Designing a nanobody against a YubB ferredoxin-like protein

A tryptophan on a helix is the landmark of our site, which also takes in a phenylalanine on a strand and several aspartates in loops. The target is a YubB ferredoxin-like domain-containing protein from Sphingomonadales, and the binder is a nanobody with three binding loops, CDR1 to CDR3. All structures and binding effects here are computed, not measured, and may be mistaken.

Target sequence: MADHFIQGSFAFTCSIAEAALIEEAWQLAADLMGDFKPAPLSDELLAVFPPTIANNPISGFTAIFDDTNFPDFGADIRVESSTDDPMTSSVTIYSTIDFQPWPIAGLIQRCCQSSLAIAPVGFDWSFTCTKPYLDSFGGGWCAVFPDRIEIEFTREALSKALEGGIS

Starting nanobody: EVQLLESGGGEVQPGGSLRLSCAASGFTFSDYIMSWYRQAPGKQREWVSHIEDGGYIRYAESVKGRFTISRDNAKNTLYLQMSSLRAEDTAVYYCARRDINTFPPDLVWGQGTLVTVKP

This is the structural model for those sequences.
């Protein structure tokens, strides 16, 4: 029996305030996954995730996930003071099982506008299989900008390269 | 023009099975993530499953173990095999093409097919 994995590990630097927003958002996802009623959202989190459904304060946040009823980043987070600048934080996001690039990219974009204005954040991931099945290997990469997120998958890039050749 | 045409909906008893199909045209099918969504009466449209070309598949937690998504790139067709159907699965099911280069995803929708699970 084959197992499939999505794996990623990356770090980036942001302000202490931006890291606090990311930590609050991560805790909100964990509370919702555990069927706990979350604490009232901070004004700051509501500002970056304004509700998309009337009378549903979390609807802006859950909208970044495919399954809005099961908001799972599929990854762990670690926040530490940056070694280069104590006024910034180093945020590490990592998974060897079910890394979710789409909501992770969306979270960074929403929470880290000031830091993204200075430098974009990039990361990659792989998907693998315990058996050498056709089409079970690949990956992708992401670049997060203040105004857009660019995501490319290795299979899409390969398919486009093959179509761009002689027909 | 991009077209997505769903079929296979109908009425079924609880515990029953249905297979939905989505015929795609007007684009290179294998270049896109294909998805199923559903919308129950009075509720927001919700994601059910997606499949990337190359086999990576995800399901909503509410359907894991009961639904199976598949695609046949040679026929430009997306499938959803539904089993162990429950009353809460009653919804209009939509095929969607998902642009893999954008976030939030830019989706192109089909017209939908109704699934009704009746006691």
């Amino acid at each position: 029996m084959a197992d499939h994995f999505i794996q990623g590990s990356f770090a980036f630097t942001c302000s202490i305030a931006e890291a606090a927003l990311i930590e609050e958002a991560w805790q909100l996802a964990a509370d919702l996954m555990g069927d706990f009623k979350p604490a009232p959202l901070s004004d700051e989190l509501l500002a970056v995730f304004p509700p998309t459904i009337a009378n549903n304060p979390i609807s802006g946040f859950t909208a970044i996930f495919d399954d809005t009823n099961f908001p799972d980043f599929g990854a762990d987070i670690r926040v530490e003071s940056s070694t280069d600048d104590p006024m910034t934080s180093s945020v590490t996001i990592y998974s060897t099982i079910d890394f979710q690039p789409w909501p992770i990219a969306g979270l960074i974009q929403r929470c880290c506008q000031s830091s993204l204005a200075i430098a974009p954040v990039g990361f990659d991931w792989s998907f693998t299989c315990t058996k050498p099945y056709l089409d079970s290997f690949g990956g992708g990469w992401c670049a997060v900008f203040p105004d857009r997120i660019e995501i490319e998958f290795t299979r899409e890039a390969l398919s486009k390269a093959l179509e761009g050749g002689i027909s | 023009e991009v077209q997505l045409l769903e079929s296979g909906g109908g009425e079924v008893q609880p515990g029953g099975s249905l297979r939905l199909s989505c015929a795609a045209s007007g684009f290179t099918f294998s270049d896109y993530i294909m998805s199923w969504y559903r919308q129950a009466p009075g509720k927001q449209r919700e994601w059910v499953s997606h499949i990337e070309d190359g086999g990576y598949i995800r399901y909503a937690e509410s359907v894991k173990g009961r639904f199976t998504i598949s695609r046949d790139n040679a026929k430009n067709t997306l499938y959803l095999q539904m089993s162990s159907l429950r009353a809460e699965d009653t919804a209009v099911y939509y095929c969607a093409r998902r642009d893999i280069n954008t976030f939030p995803p830019d989706l192109v929708w089909g017209q939908g097919t109704l699934v009704t699970v009746k006691p």

Numbering runs sequentially along each chain, without an antibody scheme. Each round makes a mutation in the template, meaning the best design so far.

We begin in CDR2, where Gly55 only grazes the target's Asp135. Does the G55F variant show enhanced predicted affinity over the template?

Result: No, comparable, so glycine stays. The new ring rests on Asp135. The binder's Asp53 gains a salt bridge to target Arg155, its Arg58 switches from target Asp66 to Asp98, and its Tyr56 loses a hydrogen bond to that same Asp98. These changes may cancel out.

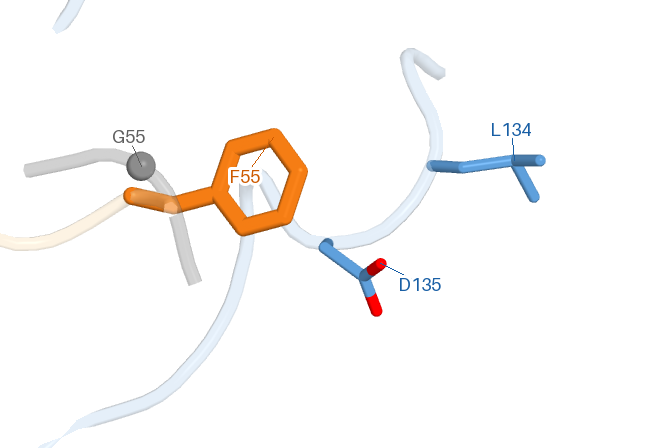
G55F is shown with the old residue in gray, the new one in orange, and target Leu134 and Asp135 in blue. Here and below, any dashes link polar atoms that lie close in one sampled model; a bond that most other predictions lack is treated as absent in the text.

In CDR3, Phe103 nestles among the target's Ile64, Trp102, Gly106 and Ile149. How is the computed favourability of binding affected by F103D?

Result: It goes down, and we keep phenylalanine. The variant cannot be placed reliably on the target. A nonpolar patch probably offers aspartate nothing in return for the water it must shed.

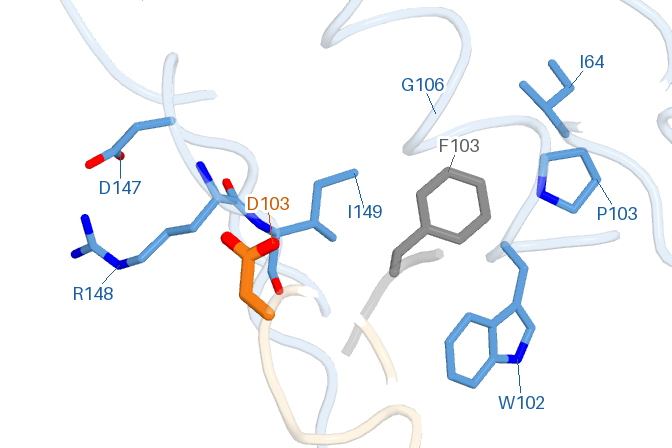
F103D is overlaid on the earlier pose beside target Ile64, Trp102, Gly106 and Ile149.

Back in CDR2, Glu52 lies against the target's Phe153. Is the E52Y variant predicted to be a stronger binder than the template?

Result: Yes, far stronger, and it becomes the template. Tyr52 meets the target's Phe153 and Arg155 and hydrogen-bonds to the backbone of its Glu156. The binder's Gly55 gains a backbone hydrogen bond with target Asp135, and its Tyr56 now reaches target Trp102 and Phe153. The links from binder Tyr56 to target Asp98 and from binder Arg58 to target Asp66 are lost. An aromatic ring likely suits Phe153 much better than a carboxylate does.

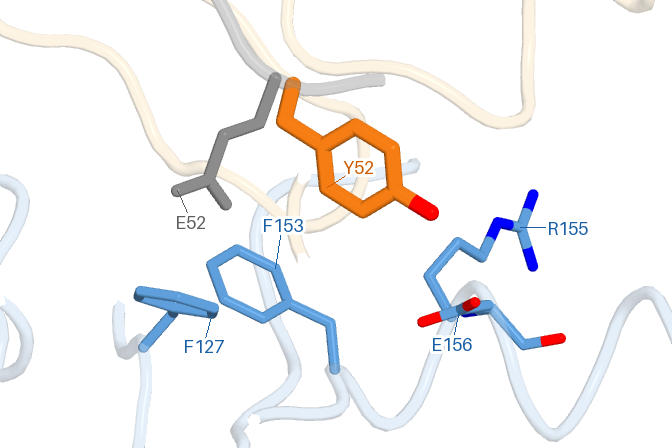
E52Y appears with target Phe127, Phe153, Arg155 and Glu156.

Ile100 in CDR3 touches target Phe153, while its backbone hydrogen-bonds to target Trp102. Compare the I100L variant with the template: which is expected to bind more tightly?

Result: The template, by a wide margin, so it stands. The variant has no trustworthy pose to explain why. Leucine is the same size as isoleucine but branches one carbon farther out, a shape that may fit poorly here.

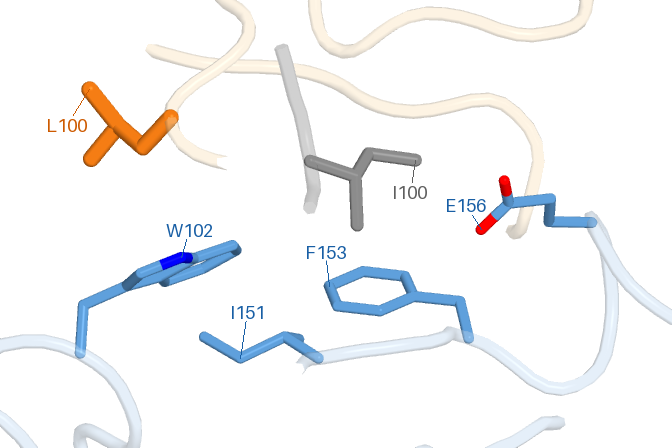
I100L is superimposed on the earlier pose with target Trp102, Ile151, Phe153 and Glu156.

Arg98, also in CDR3, forms a salt bridge with target Asp66 and leans on target Trp102. Would R98I be a predicted gain or loss for binding?

Result: A large loss, and arginine stays. The variant's placement is uncertain, but a short, uncharged side chain cannot pair with Asp66, which plausibly accounts for much of the cost.

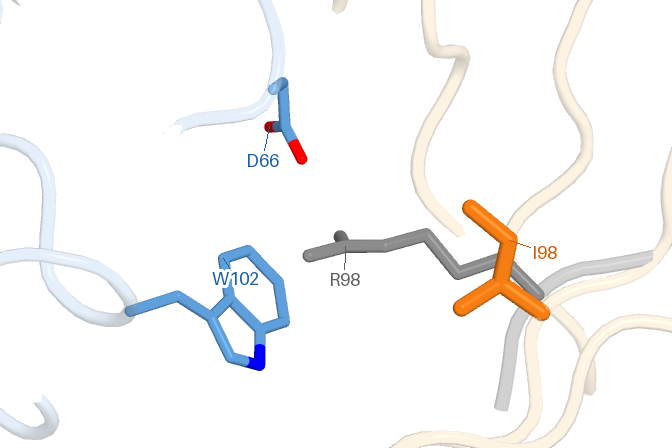
R98I is laid onto the earlier pose near target Asp66 and Trp102.

Return to the binder's Tyr52, which contacts the target's Phe153, Arg155 and Glu156 backbone. Does the Y52I variant show enhanced modelled affinity over the template?

Result: No, diminished, so we retain tyrosine. Ile52 holds only the Phe153 contact, and the binder's Asn101 loses a hydrogen bond to the backbone of target Ile151. Being hydrophobic seems insufficient without tyrosine's reach, ring or hydroxyl.

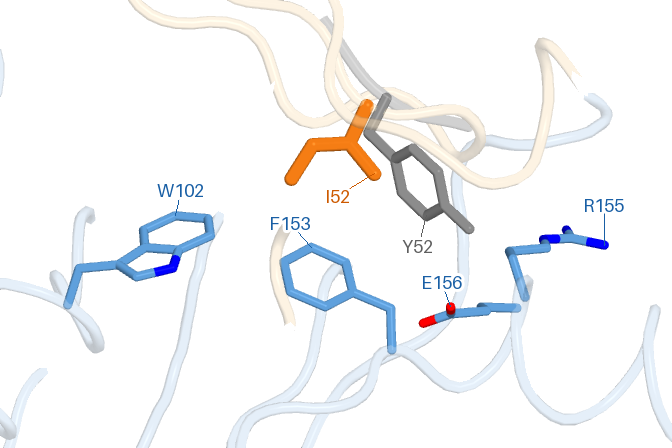
Y52I is drawn with target Trp102, Phe153, Arg155 and Glu156.

Over in CDR1, Ile33 sits against target Trp102. How does I33F affect the predicted favourability of binding?

Result: It goes up, and I33F joins E52Y in the template. Phe33 touches both Trp102 and Phe153 of the target, although the binder's Tyr56 gives up its contact with that tryptophan. Spanning the two aromatic side chains with one ring is the likely benefit.

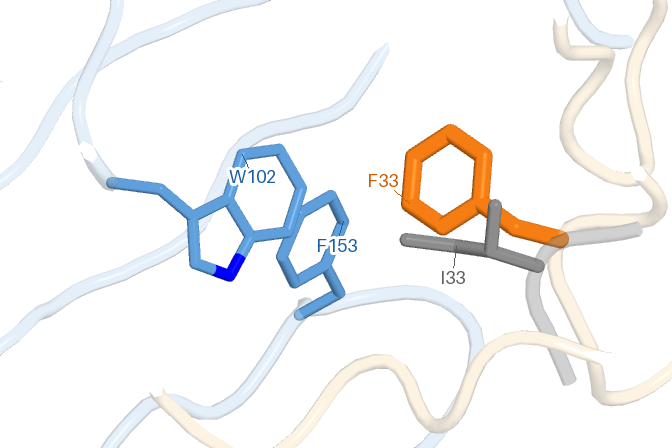
I33F is seen beside target Trp102 and Phe153.

In this updated template, the binder's Phe103 still sits among target Ile64, Trp102, Gly106 and Ile149. Is an F103D variant made now expected to bind more strongly than the template?

Result: No, far weaker, and it is set aside. Again no dependable pose emerges. The improvements elsewhere apparently cannot make up for replacing a ring with a charge at this greasy patch.

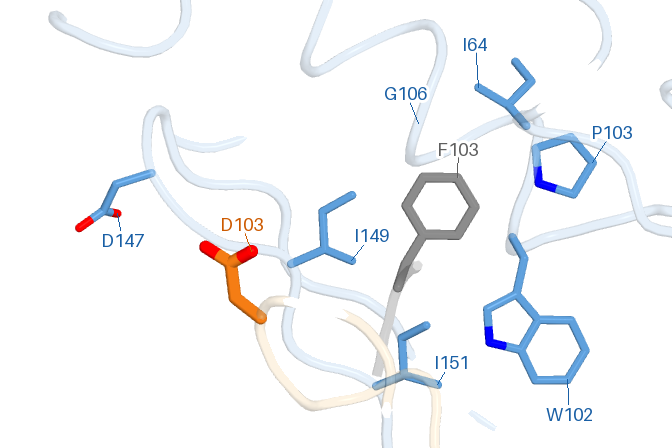
F103D is placed on the earlier pose among target Ile64, Trp102, Gly106, Ile149 and Ile151.

Asp53 in CDR2 makes only glancing contact with target Arg155. Set the D53Y variant beside the template: which is predicted to bind more tightly?

Result: Neither; they look equivalent, and the template is unchanged. Tyr53 lies against target Asp135 and Arg155 and hydrogen-bonds to both, while the binder's Ile57 reaches target His4. The added contacts bring no evident benefit, perhaps because these polar groups are already well served by water.

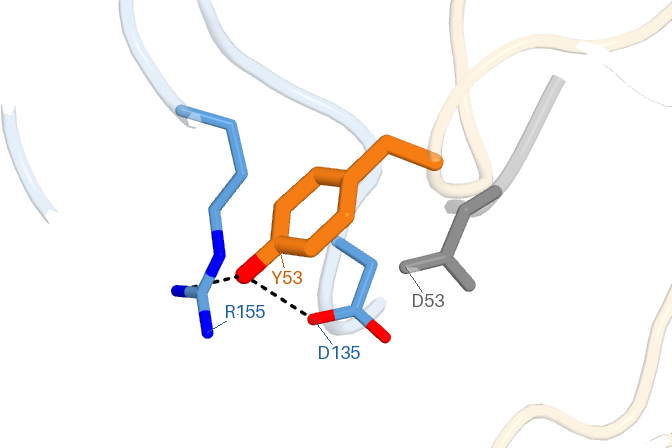
D53Y is pictured with target Asp135 and Arg155.

The binder's Tyr52 currently rests on target Phe153 and Arg155. Would Y52P be a gain or a loss for computed binding?

Result: A large loss, with no convincing pose, so tyrosine remains. Like isoleucine, proline lacks the aromatic ring. It also restricts the backbone and removes an amide hydrogen, which could distort CDR2.

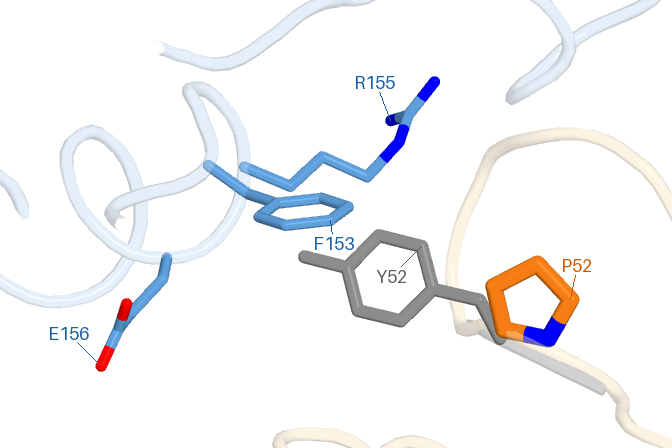
Y52P is overlaid on the earlier pose with target Phe153, Arg155 and Glu156.

Consider again the binder's Arg98, paired with target Asp66 and lying on target Trp102. Does the R98K variant show enhanced predicted affinity over the template?

Result: No, diminished, and we stay with arginine. Lysine preserves the salt bridge but loses the tryptophan contact, although the binder's Pro105 picks one up. Taken with R98I, this suggests that both the charge and arginine's broad, flat end matter.

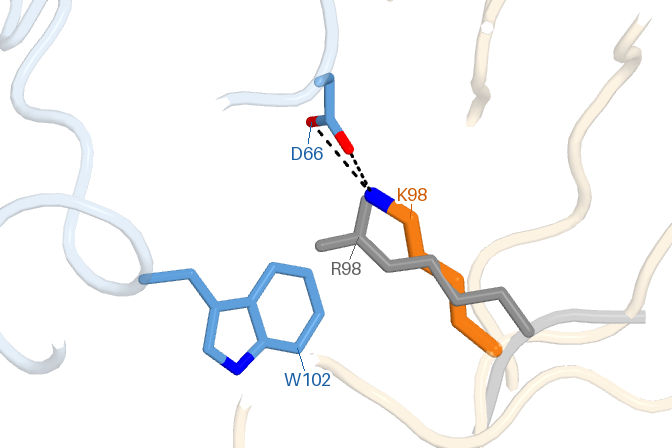
R98K is shown next to target Asp66 and Trp102.

The binder's Gly55 still just brushes target Asp135. How is the modelled favourability of binding affected by G55F in the present template?

Result: It goes up, and G55F is carried forward. This time the ring contacts the target's His4, Phe127, Asp135 and Ser136. The binder's Tyr56 regains target Trp102, and its Asn101 forms a backbone-to-backbone hydrogen bond with target Ile151. Since the first round the template has acquired E52Y and I33F, which may position the loop so that the ring can settle in. We cannot tell whether one or both are needed.

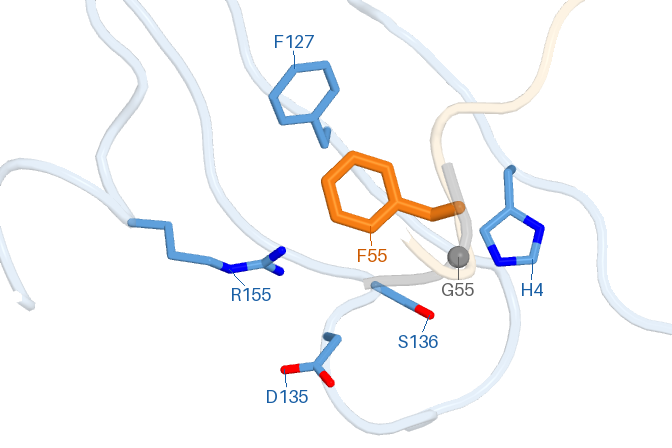
G55F appears among target His4, Phe127, Asp135, Ser136 and Arg155.

In CDR3, Ile100 continues to touch target Phe153 and to bond through its backbone to target Trp102. Is the I100S variant predicted to be a stronger binder than the template?

Result: No, equivalent, so isoleucine is kept. Serine maintains both interactions and also lies against Trp102. Hydrophobic bulk therefore seems dispensable here, and leucine's trouble, on an earlier template, more likely comes from its shape.

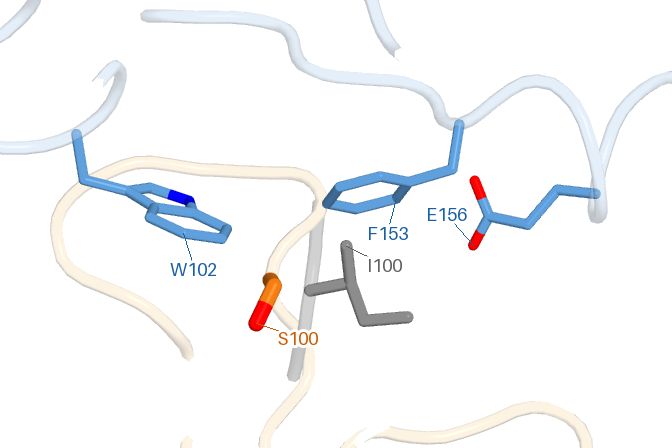
I100S is drawn beside target Trp102, Phe153 and Glu156.

The binder's Thr102, in the same loop, lightly touches the target's Trp102 and Ile149. Between the T102L variant and the template, which is expected to bind more tightly?

Result: The template does, and we keep it. Leucine only skims the tryptophan, and the binder's Phe55 loses contact with target His4. The larger side chain may nudge the binder out of position while adding no packing of its own.

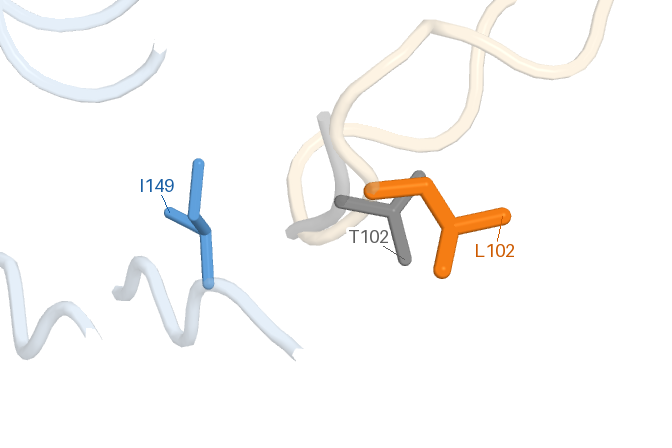
T102L is seen with target Ile149.

In CDR1, Phe33 spans the target's Trp102 and Phe153. Would F33G be a gain or a loss for predicted binding?

Result: A large loss, so phenylalanine stays. The nanobody adopts a different pose, with its Gly33 merely grazing target Asp67. Removing the ring probably takes away a support that orients the binder, and glycine may loosen the loop as well.

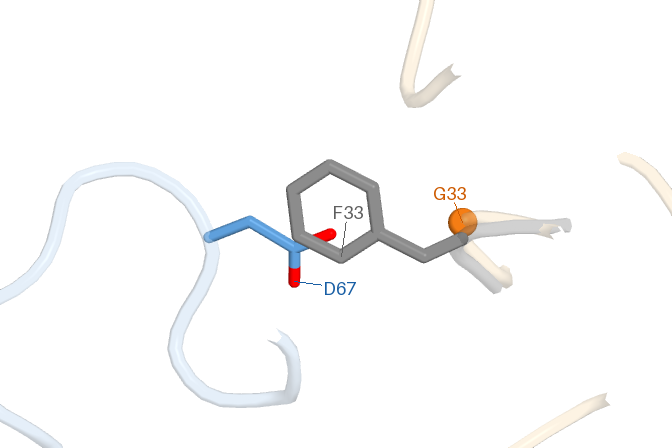
F33G is shown near target Asp67, with the old binder laid onto the new pose.

The best design overall carries I33F, E52Y and G55F. It is predicted to bind far better than the starting nanobody, and its interface is modelled with confidence.

Final nanobody: EVQLLESGGGEVQPGGSLRLSCAASGFTFSDYFMSWYRQAPGKQREWVSHIYDGFYIRYAESVKGRFTISRDNAKNTLYLQMSSLRAEDTAVYYCARRDINTFPPDLVWGQGTLVTVKP

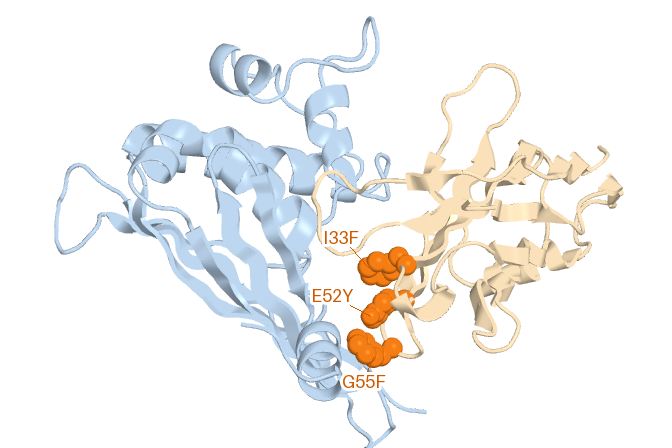
The whole final complex shows the target in pale blue and the binder in pale orange, with the I33F, E52Y and G55F side chains as orange spheres.

What, then, does this target want? The predictions favour aromatic side chains around its Trp102 and Phe153: phenylalanine at binder position 33 to span them, tyrosine at 52 against the target's phenylalanine, and phenylalanine at 103 in the nonpolar patch beside the tryptophan. With those in place, phenylalanine at binder position 55 extends the interface toward target His4 and Phe127. At binder position 98, arginine is the preferred partner for target Asp66. The binder's Tyr56, Arg58 and Asn101 and its framework residues Gln44, Trp47 and Glu61 also make contacts, but their importance is untested.

On the binder, the predictions disfavour aspartate at 103, losing the ring at 33 or 52, replacing Arg98 even with lysine, and leucine at 100 or 102. They tolerate serine at 100 and tyrosine at 53 without rewarding either.